Engineer: The target is a dinitrogenase iron-molybdenum cofactor biosynthesis domain-containing protein from Candidatus Aminicenantes: MRICFPTETAEGLRATLYGHFGSAPFFTLADTDTDLVEVRDNRGRVHAHGACHPVGALDGLGVQAVVCGGMGLRALERLEEAGIEVYRSAATTVEEALREIQDKKAERLTAEGACAQHKACR

The starting binder is a nanobody: QVQLVESGGGLVQPRGSLRLSCAASGFTFSRASMSWYRQAPGKEREMVSTILSTPSFKNYSDSVKGRFTISRDNAKNTVYLHMNSLKPEDTAVYYCNAFTISDDPWGQGTQVTVSS

The two are predicted to dock like this:
């Protein structure tokens, strides 16, 4: 399973989770089938349109799940339409959040949860 | 399986230069994030530099910033560390490493010795 984590840094499993999926400076991709951790720099994509397009940032990466602290409702809908599972985590690091997923303790992010974290999605 | 082979170490005078190479096999190198680490006698292994699969992003420890340059050649499955302005404090065994979930794969390392 190929899992995407929005992160503040490019430190792999030790990287701190970034609070907002769409504006994350990096995406850290953990692949539980190959054991490989890939880090993608996302800092340049924000300037291409004057706005973030987070679902497009995952195109061609084979991501099956996203784990984040929060997400806007439209981003959540786009990811679910693409068949990508979205989980909410309050963990500090990728390693901690990955453990929550592997232990089946991570909670799916719902449309109600997305609105509660982002007032604009109302 | 995953194999990493470091080379290019040796004895060098202060302010000299060396280029280290790390040949990688057993994984999709073009998708890997790669690092160089070093370990001096009696010290813990420390990160020296990181390069992402998109090689425009590179990071360096403060102790080597401005002196060392990391690069990669995906056609040759090789990561490089070009070391300039070498100091006796740079004396260590240098290792390359790929980012993994379980255990980071480690090579045998290559010895760099900067004479005083």
């Amino acid at each position: 399973m190929r899992i995407c984590f929005p992160t503040e840094t490019a430190e792999g499993l030790r990287a701190t989770l970034y609070g907002h999926f769409g504006s994350a400076p990096f995406f850290t991709l953990a692949d539980t089938d190959t054991d490989l951790v890939e880090v993608r720099d996302n800092r340049g994509r924000v300037h291409a349109h004057g706005a973030c397009h987070p679902v497009g940032a995952l195109d061609g990466l084979g991501v099956q799940a996203v784990v984040c602290g929060g997400m806007g409702l439209r981003a959540l809908e786009r990811l679910e339409e693409a068949g990508i599972e979205v989980y909410r985590s309050a963990a500090t690091t990728v390693e901690e959040a990955l453990r929550e997923i592997q232990d089946k303790k991570a909670e799916r992010l719902t449309a109600e949860g997305a609105c509660a974290q982002h007032k604009a999605c109302r | 399986q995953v194999q990493l082979v470091e080379s290019g170490g040796g004895l060098v005078q202060p302010r000299g230069s060396l280029r280290l190479s790390c040949a990688a096999s057993g994984f999709t190198f073009s998708r890997a994030s790669m690092s160089w680490y070093r370990q001096a006698p009696g010290k813990e292994r420390e990160m020296v530099s990181t390069i992402l699969s998109t090689p425009s992003f590179k990071n360096y420890s403060d102790s080597v910033k401005g002196r060392f340059t990391i690069s990669r050649d995906n056609a040759k499955n090789t990561v490089y560390l070009h070391m300039n302005s070498l100091k006796p404090e740079d004396t260590a065994v240098y290792y390359c490493n790929a980012f993994t979930i379980s255990d980071d794969p480690w090579g045998q390392g290559t010895q760099v010795t900067v004479s005083s």

How does it sit, numbering each chain sequentially?

Analyst: Every structure and change in binding here is computed rather than measured. In CDR3, Phe99 and Ile101 form backbone hydrogen bonds with a target strand at Val37 and Asp35, and Ser102 also bonds to that aspartate. In CDR2, Leu52 and Phe57 rest against target Ala10 and Phe26. In CDR1, Ser33 bonds to the backbone of target Val39, while Arg31 lies near the like charge of target Arg2.

Engineer: Take F57D, F99I, T100N and I101Y. On the target, the old residues touch Phe26, Val37, Asp35 and Leu98 respectively, among others.

Analyst: Predicted binding is greatly reduced, and no reliable pose emerges. Changing four packing residues together probably disrupts the fit, but none can be singled out.

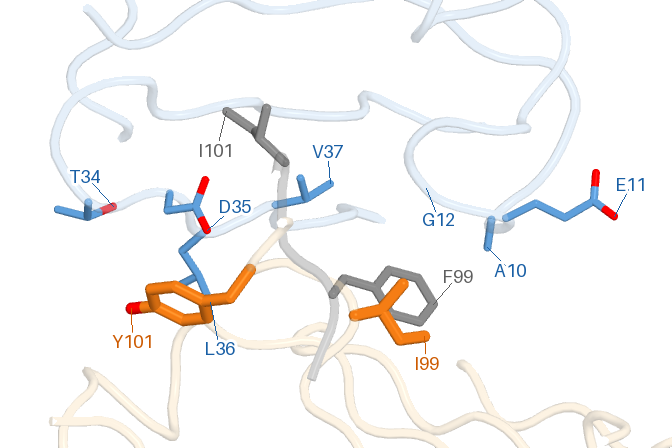
F99I and I101Y overlaid on the earlier pose near target Gly12, Asp35 and Val37, with old side chains gray, new ones orange and target residues blue. Each close-up shows one of several predicted models, with close polar atoms joined by dashes; the description keeps to bonds found in a majority of the models.

Engineer: What about A32Y with F99M? Ala32 grazes target Leu36, and Phe99 covers target Gly12, Val37 and Val39.

Analyst: This candidate comes out far behind in the prediction. Its placement is uncertain, so contacts cannot explain why.

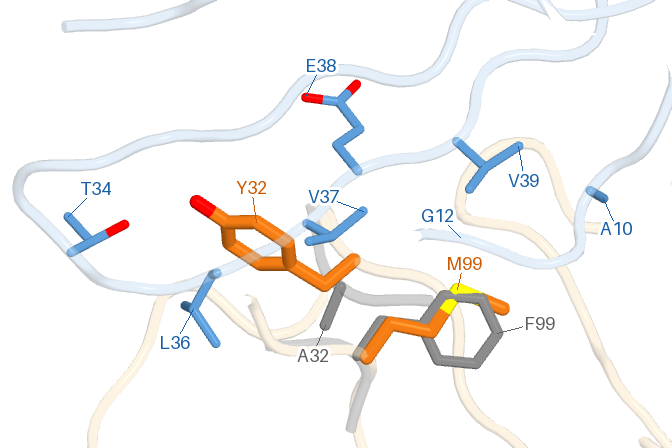
F99M and A32Y beside target Leu36, Val37 and Val39.

Engineer: And F99D with D103E? That changes the same phenylalanine and an aspartate with no steady contact.

Analyst: Predicted affinity falls sharply, with no dependable pose. A charge facing the target's valines would plausibly be costly, since it sheds water without gaining a partner.

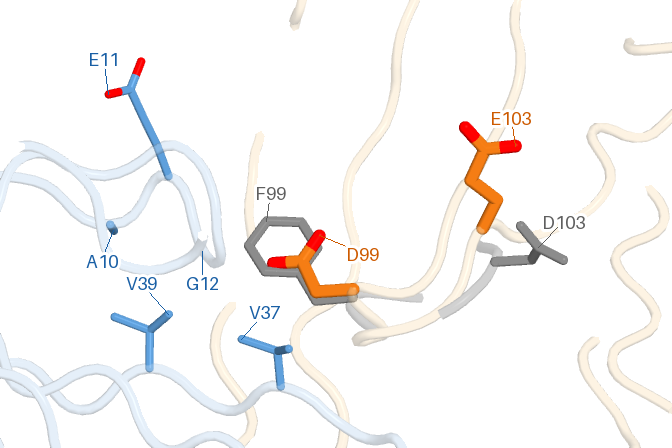
F99D and D103E with target Gly12, Val37 and Val39.

Engineer: Consider S33N, F57Y, I101V and S102N. The serines bond to target Val39 and Asp35, Phe57 meets target Phe26, and Ile101 reaches target Leu98.

Analyst: It is inferior by the score. Tyr57 and Asn102 keep their predecessors' contacts, while Asn33 bonds to target Val37 instead. Val101 loses target Asp31 and Leu98, and Leu52 loses target Phe26, so thinner packing may be responsible.

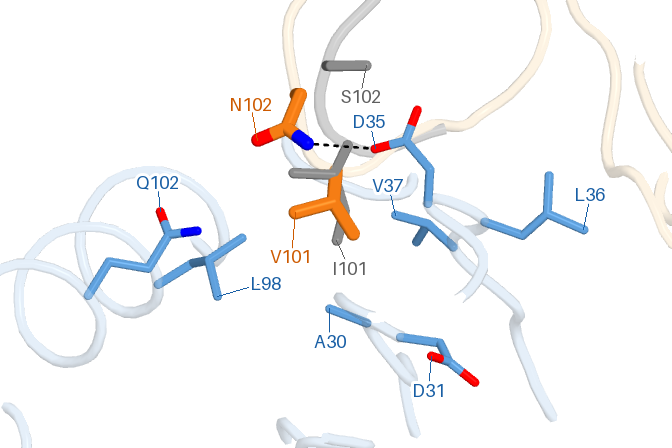
I101V and S102N near target Ala30, Asp35 and Leu98.

Engineer: How do R31H, L52M and T100L fare? Arg31 neighbors target Arg2, Leu52 touches target Ala10, Phe26 and Val39, and Thr100 leans on target Asp35.

Analyst: Predicted binding is much reduced. His31 picks up target Leu36, but Met52 keeps only target Val39 and Leu100 makes glancing contacts. Phe57 also trades target Arg43 for Asp41. The gains apparently cannot repay the lost packing.

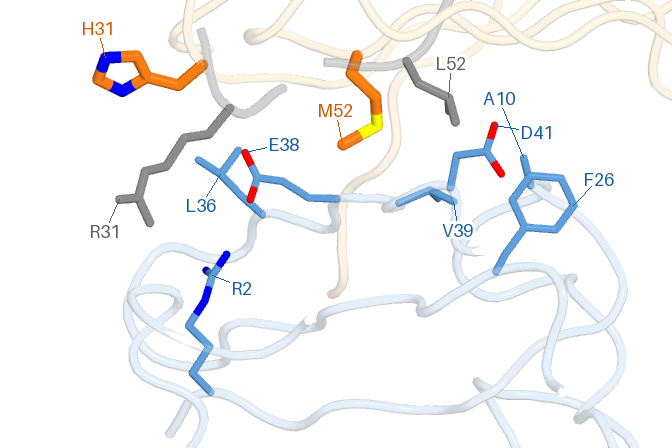
L52M and R31H with target Arg2, Phe26, Leu36 and Val39.

Engineer: Next is T54S, F99M and D104G. Thr54 brushes target Arg40 and Asp41, Phe99 covers the target valines, and Asp104 has no steady partner.

Analyst: Predicted binding is improved, making this the incumbent. Met99 keeps the backbone bond and both valines, while Ser54 and Gly104 make no steady contact. Arg31 now shows a salt bridge to target Glu38, but the contacts do not clearly explain the gain.

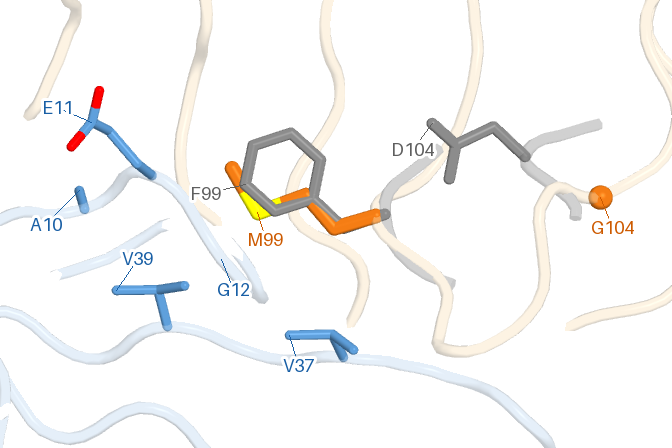
F99M and D104G with target Gly12, Val37 and Val39.

Engineer: From there, what of R31K, M99V and S102D? The old residues engage target Glu38, Val37 and Asp35 respectively.

Analyst: The candidate is far inferior by the score and cannot be placed confidently. Repulsion between binder Asp102 and target Asp35 is one possible cause.

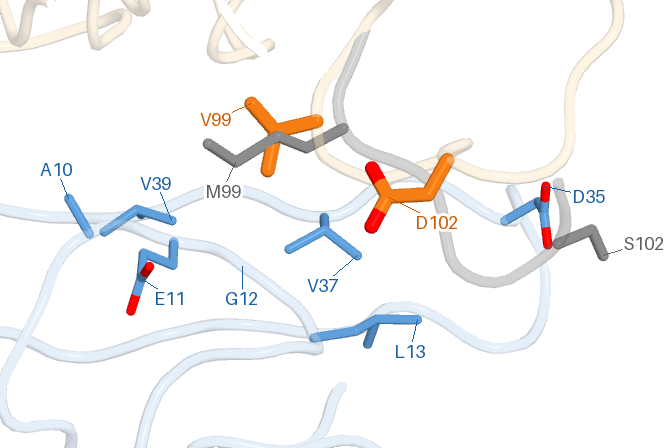
M99V and S102D overlaid on the earlier pose near target Asp35, Val37 and Val39.

Engineer: And F27Y with I101V? Phe27 skims target Leu36, while Ile101 nestles among target Ala30, Asp31, Thr32, Asp35 and Leu98.

Analyst: Predicted affinity falls steeply. Tyr27 settles against target Leu36, but Val101 retains only target Asp35. Valine, one carbon smaller, again seems too short for this site.

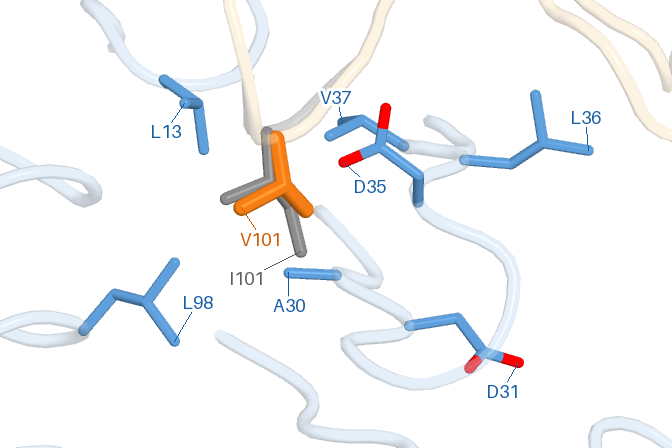
I101V among target Ala30, Asp35 and Leu98.

Engineer: Suppose R31K, S53T, F57M and I101T come together. Ser53 lightly touches target Glu38 and Val39; the others supply the salt bridge and two packing patches.

Analyst: That lands far behind in the prediction, without a trustworthy pose. A small polar threonine may suit the nonpolar site of Ile101 poorly, though the other replacements could contribute.

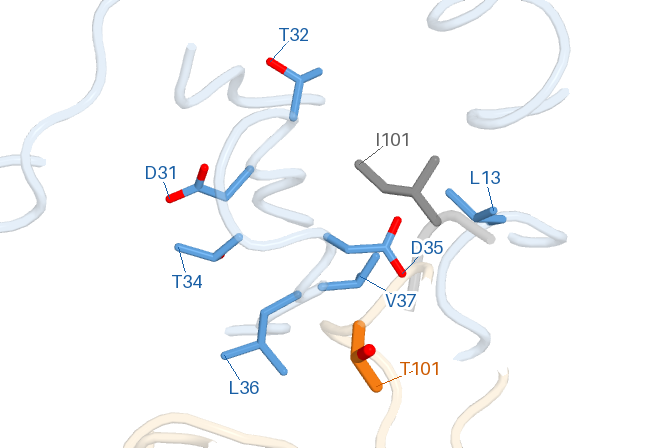
I101T overlaid on the earlier pose near target Leu13, Thr32 and Asp35.

Engineer: What about A32P, L52R, M99F and T100E? These positions lie against target Leu36, Ala10, Val37 and Asp35 respectively.

Analyst: Predicted binding is heavily reduced, and the pose is unresolved. Plausibly, proline strains CDR1, arginine brings charge to a nonpolar patch, or glutamate repels target Asp35.

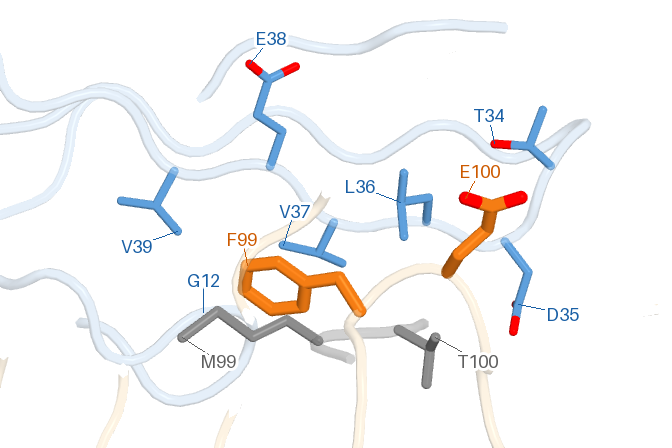
M99F and T100E overlaid on the earlier pose along target Asp35 to Val39.

Engineer: Take R31Y and S33D. Arg31 pairs with target Glu38, and Ser33 bonds to the backbone of target Val39.

Analyst: By the score, it is far inferior. Asp33 preserves the bond, but Tyr31 finds no steady partner. Losing the salt bridge while adding negative charge near an acidic strand probably hurts.

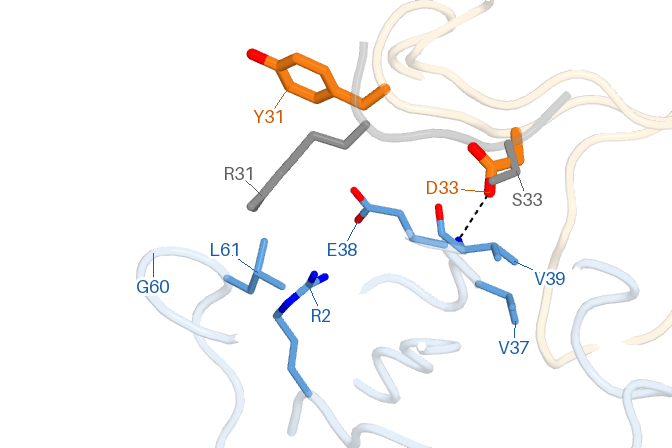
S33D and R31Y with target Arg2, Glu38 and Val39.

Engineer: And M99T with I101K, at the two residues whose backbones pair with the target strand?

Analyst: Predicted affinity falls a long way, and the binder sits differently. Thr99 merely grazes target Arg14, and Lys101 holds nothing steadily. This suggests the backbone pairing needs support from nonpolar side chains.

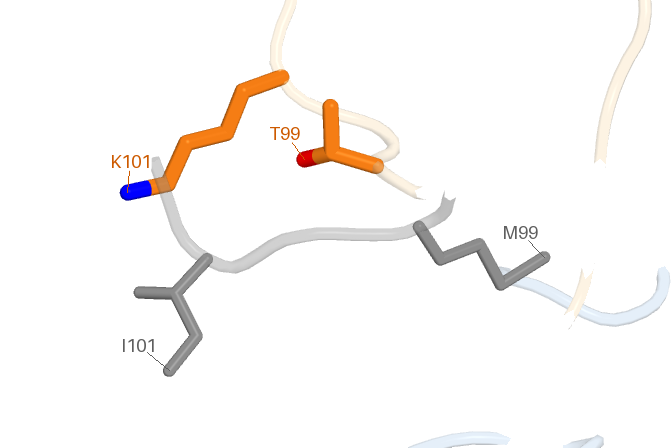
I101K and M99T, with the old binder overlaid on the new pose.

Engineer: How about A32Y and F57Y? Ala32 contacts target Leu36, and Phe57 contacts target Ala10, Phe26 and Arg43.

Analyst: This comes out ahead in the prediction and becomes the incumbent. Tyr57 keeps those partners, Tyr32 spans target Leu36, Val37 and Glu38, and Met99 gains target Glu11. Broader packing may outweigh the lost Ser33 bond and Thr100 contact. Yet Tyr32 with Met99 fares badly in the starting background, so context appears to matter.

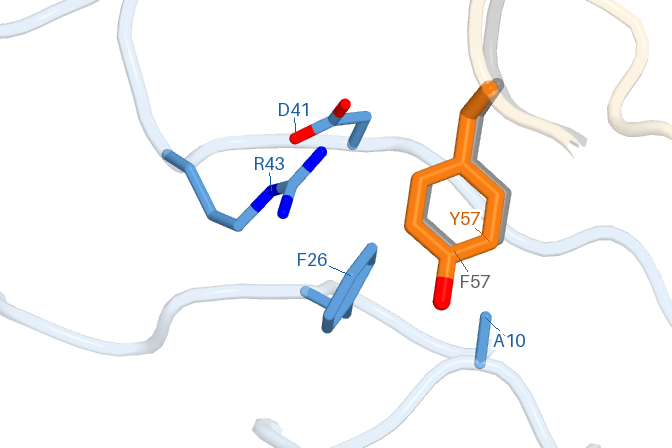
F57Y beside target Ala10, Phe26 and Arg43.

Engineer: Now Y32I, S54G, I101M and S102A. Tyr32 lines the strand, Ser54 lacks steady contact, and Ile101 and Ser102 hold target Asp35.

Analyst: Predicted binding is strongly reduced, leaving no credible pose. Alanine cannot make serine's side-chain hydrogen bond, and reshaping two packing residues may add to the cost.

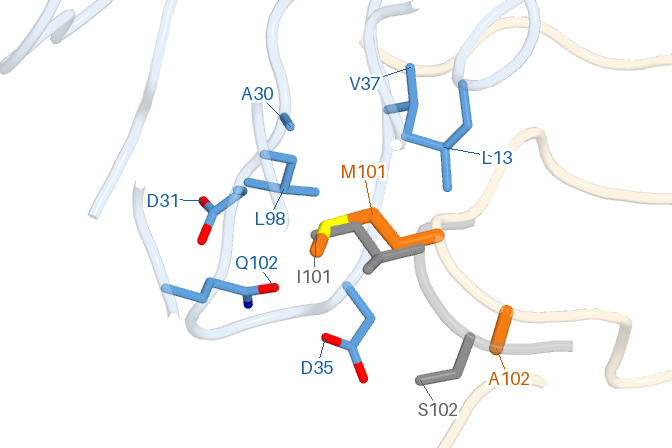
I101M and S102A near target Leu13, Asp35 and Leu98.

Engineer: What of S33A, P55S, S56D and D103G? Ser33 now just brushes target Val39, and the rest have no steady contact.

Analyst: Predicted affinity rises, and all four replacements carry forward. Only Ser55 engages directly, hydrogen bonding to target Asp41. The unchanged Ser54 now bonds to the target backbone at Val39 and Asp41 and rests on Arg40. Removing proline may let CDR2 settle against the strand, though no candidate isolates that change.

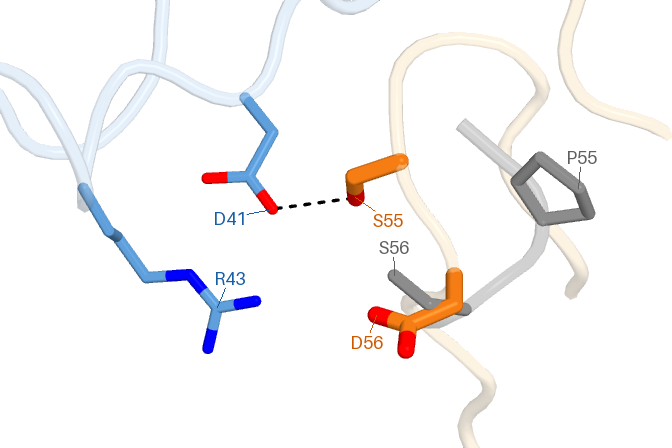
P55S and S56D near target Asp41 and Arg43, with the old binder overlaid on the new pose.

Engineer: Then R31M and S102R? Arg31 bridges to target Glu38, and Ser102 bonds to target Asp35.

Analyst: It trails the incumbent widely in the prediction. Arg102 gains a salt bridge to target Asp35, but Met31 scarcely reaches target Glu38, and Ser54 loses both bonds. The new ion pair seems insufficient compensation.

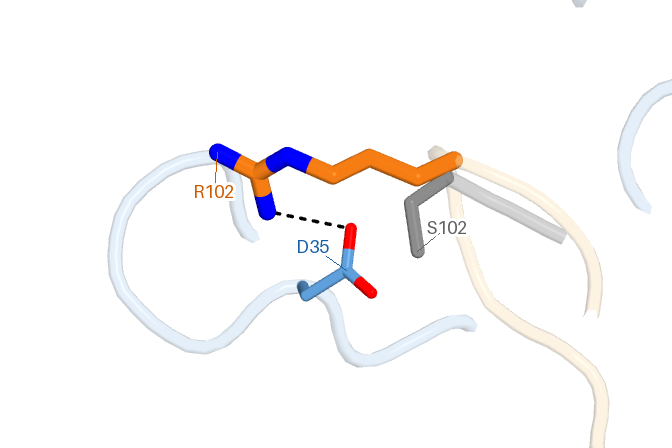
S102R beside target Asp35.

Engineer: Consider F27S, S54T and Y57A. Phe27 touches target Leu36, Ser54 bonds twice to the strand, and Tyr57 covers target Ala10, Phe26 and Arg43.

Analyst: Predicted binding is greatly reduced. Ser27 loses contact, Ala57 only skims target Asp41, and Thr54 keeps one bond. Tyr32 and Leu52 lose packing too, suggesting that the two rings help seat other residues.

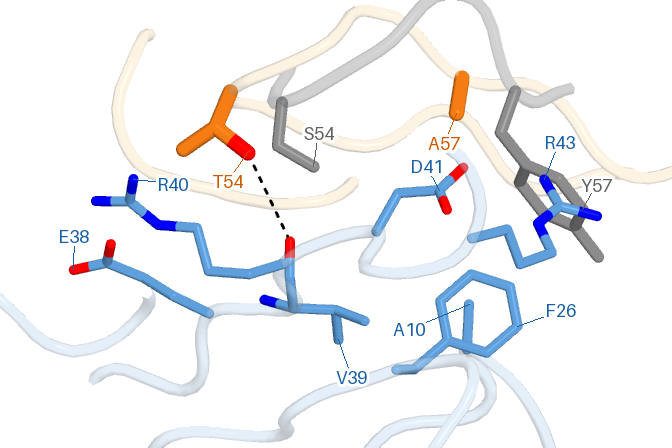
S54T and Y57A with target Phe26, Val39 and Asp41.

Engineer: And R31K, S55H, M99H and T100N? Their current target partners include Glu38, Asp41, Val39 and Asp35 respectively.

Analyst: The candidate is far inferior by the score. Asn100 keeps its contact, but Lys31 makes no salt bridge, His55 disengages, and Ser54 loses its bonds. His99 retains backbone pairing while losing target Gly12 and Val39. These losses probably add up.

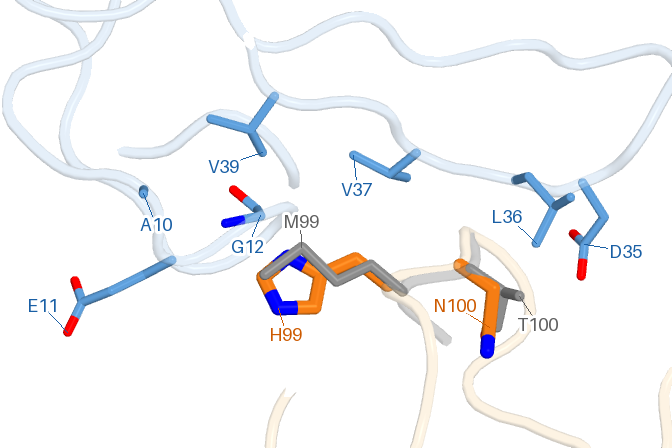
M99H and T100N near target Glu11, Asp35 and Val37.

Engineer: Which design is best overall?

Analyst: The one carrying A32Y, S33A, T54S, P55S, S56D, F57Y, F99M, D103G and D104G: QVQLVESGGGLVQPRGSLRLSCAASGFTFSRYAMSWYRQAPGKEREMVSTILSSSDYKNYSDSVKGRFTISRDNAKNTVYLHMNSLKPEDTAVYYCNAMTISGGPWGQGTQVTVSS

Its predicted binding is greatly improved over the start, with a confidently modelled interface.

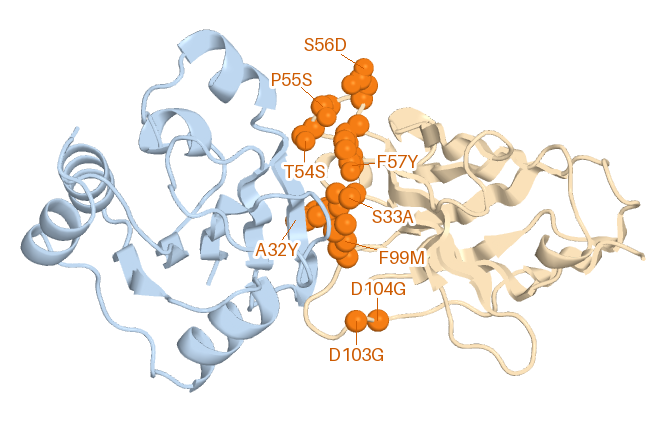
The final complex, with the target pale blue, the binder pale orange and side chains that differ from the start as orange spheres.

Engineer: So what does this target want from a binder?

Analyst: The predictions favor following the target strand from Asp35 to Asp41, with hydrogen bonds flanked by packing. In CDR3, that means isoleucine at 101 reaching target Leu98, a sizeable nonpolar residue such as methionine at 99, and serine at 102 bonding to target Asp35. In CDR2, they favor small hydrogen-bonding serines at 54 and 55, with Leu52 and an aromatic ring at 57 over target Ala10 and Phe26. In CDR1, they favor Arg31 beside target Glu38 and, in this background, rings at 27 and 32 against target Leu36.

Since replacements always come in groups, individual preferences are inferences. Still, the predictions argue against shortening Ile101, putting polar or charged residues at 99 or 101, stripping the ring from 57, giving up Arg31, or placing acidic side chains against target Asp35.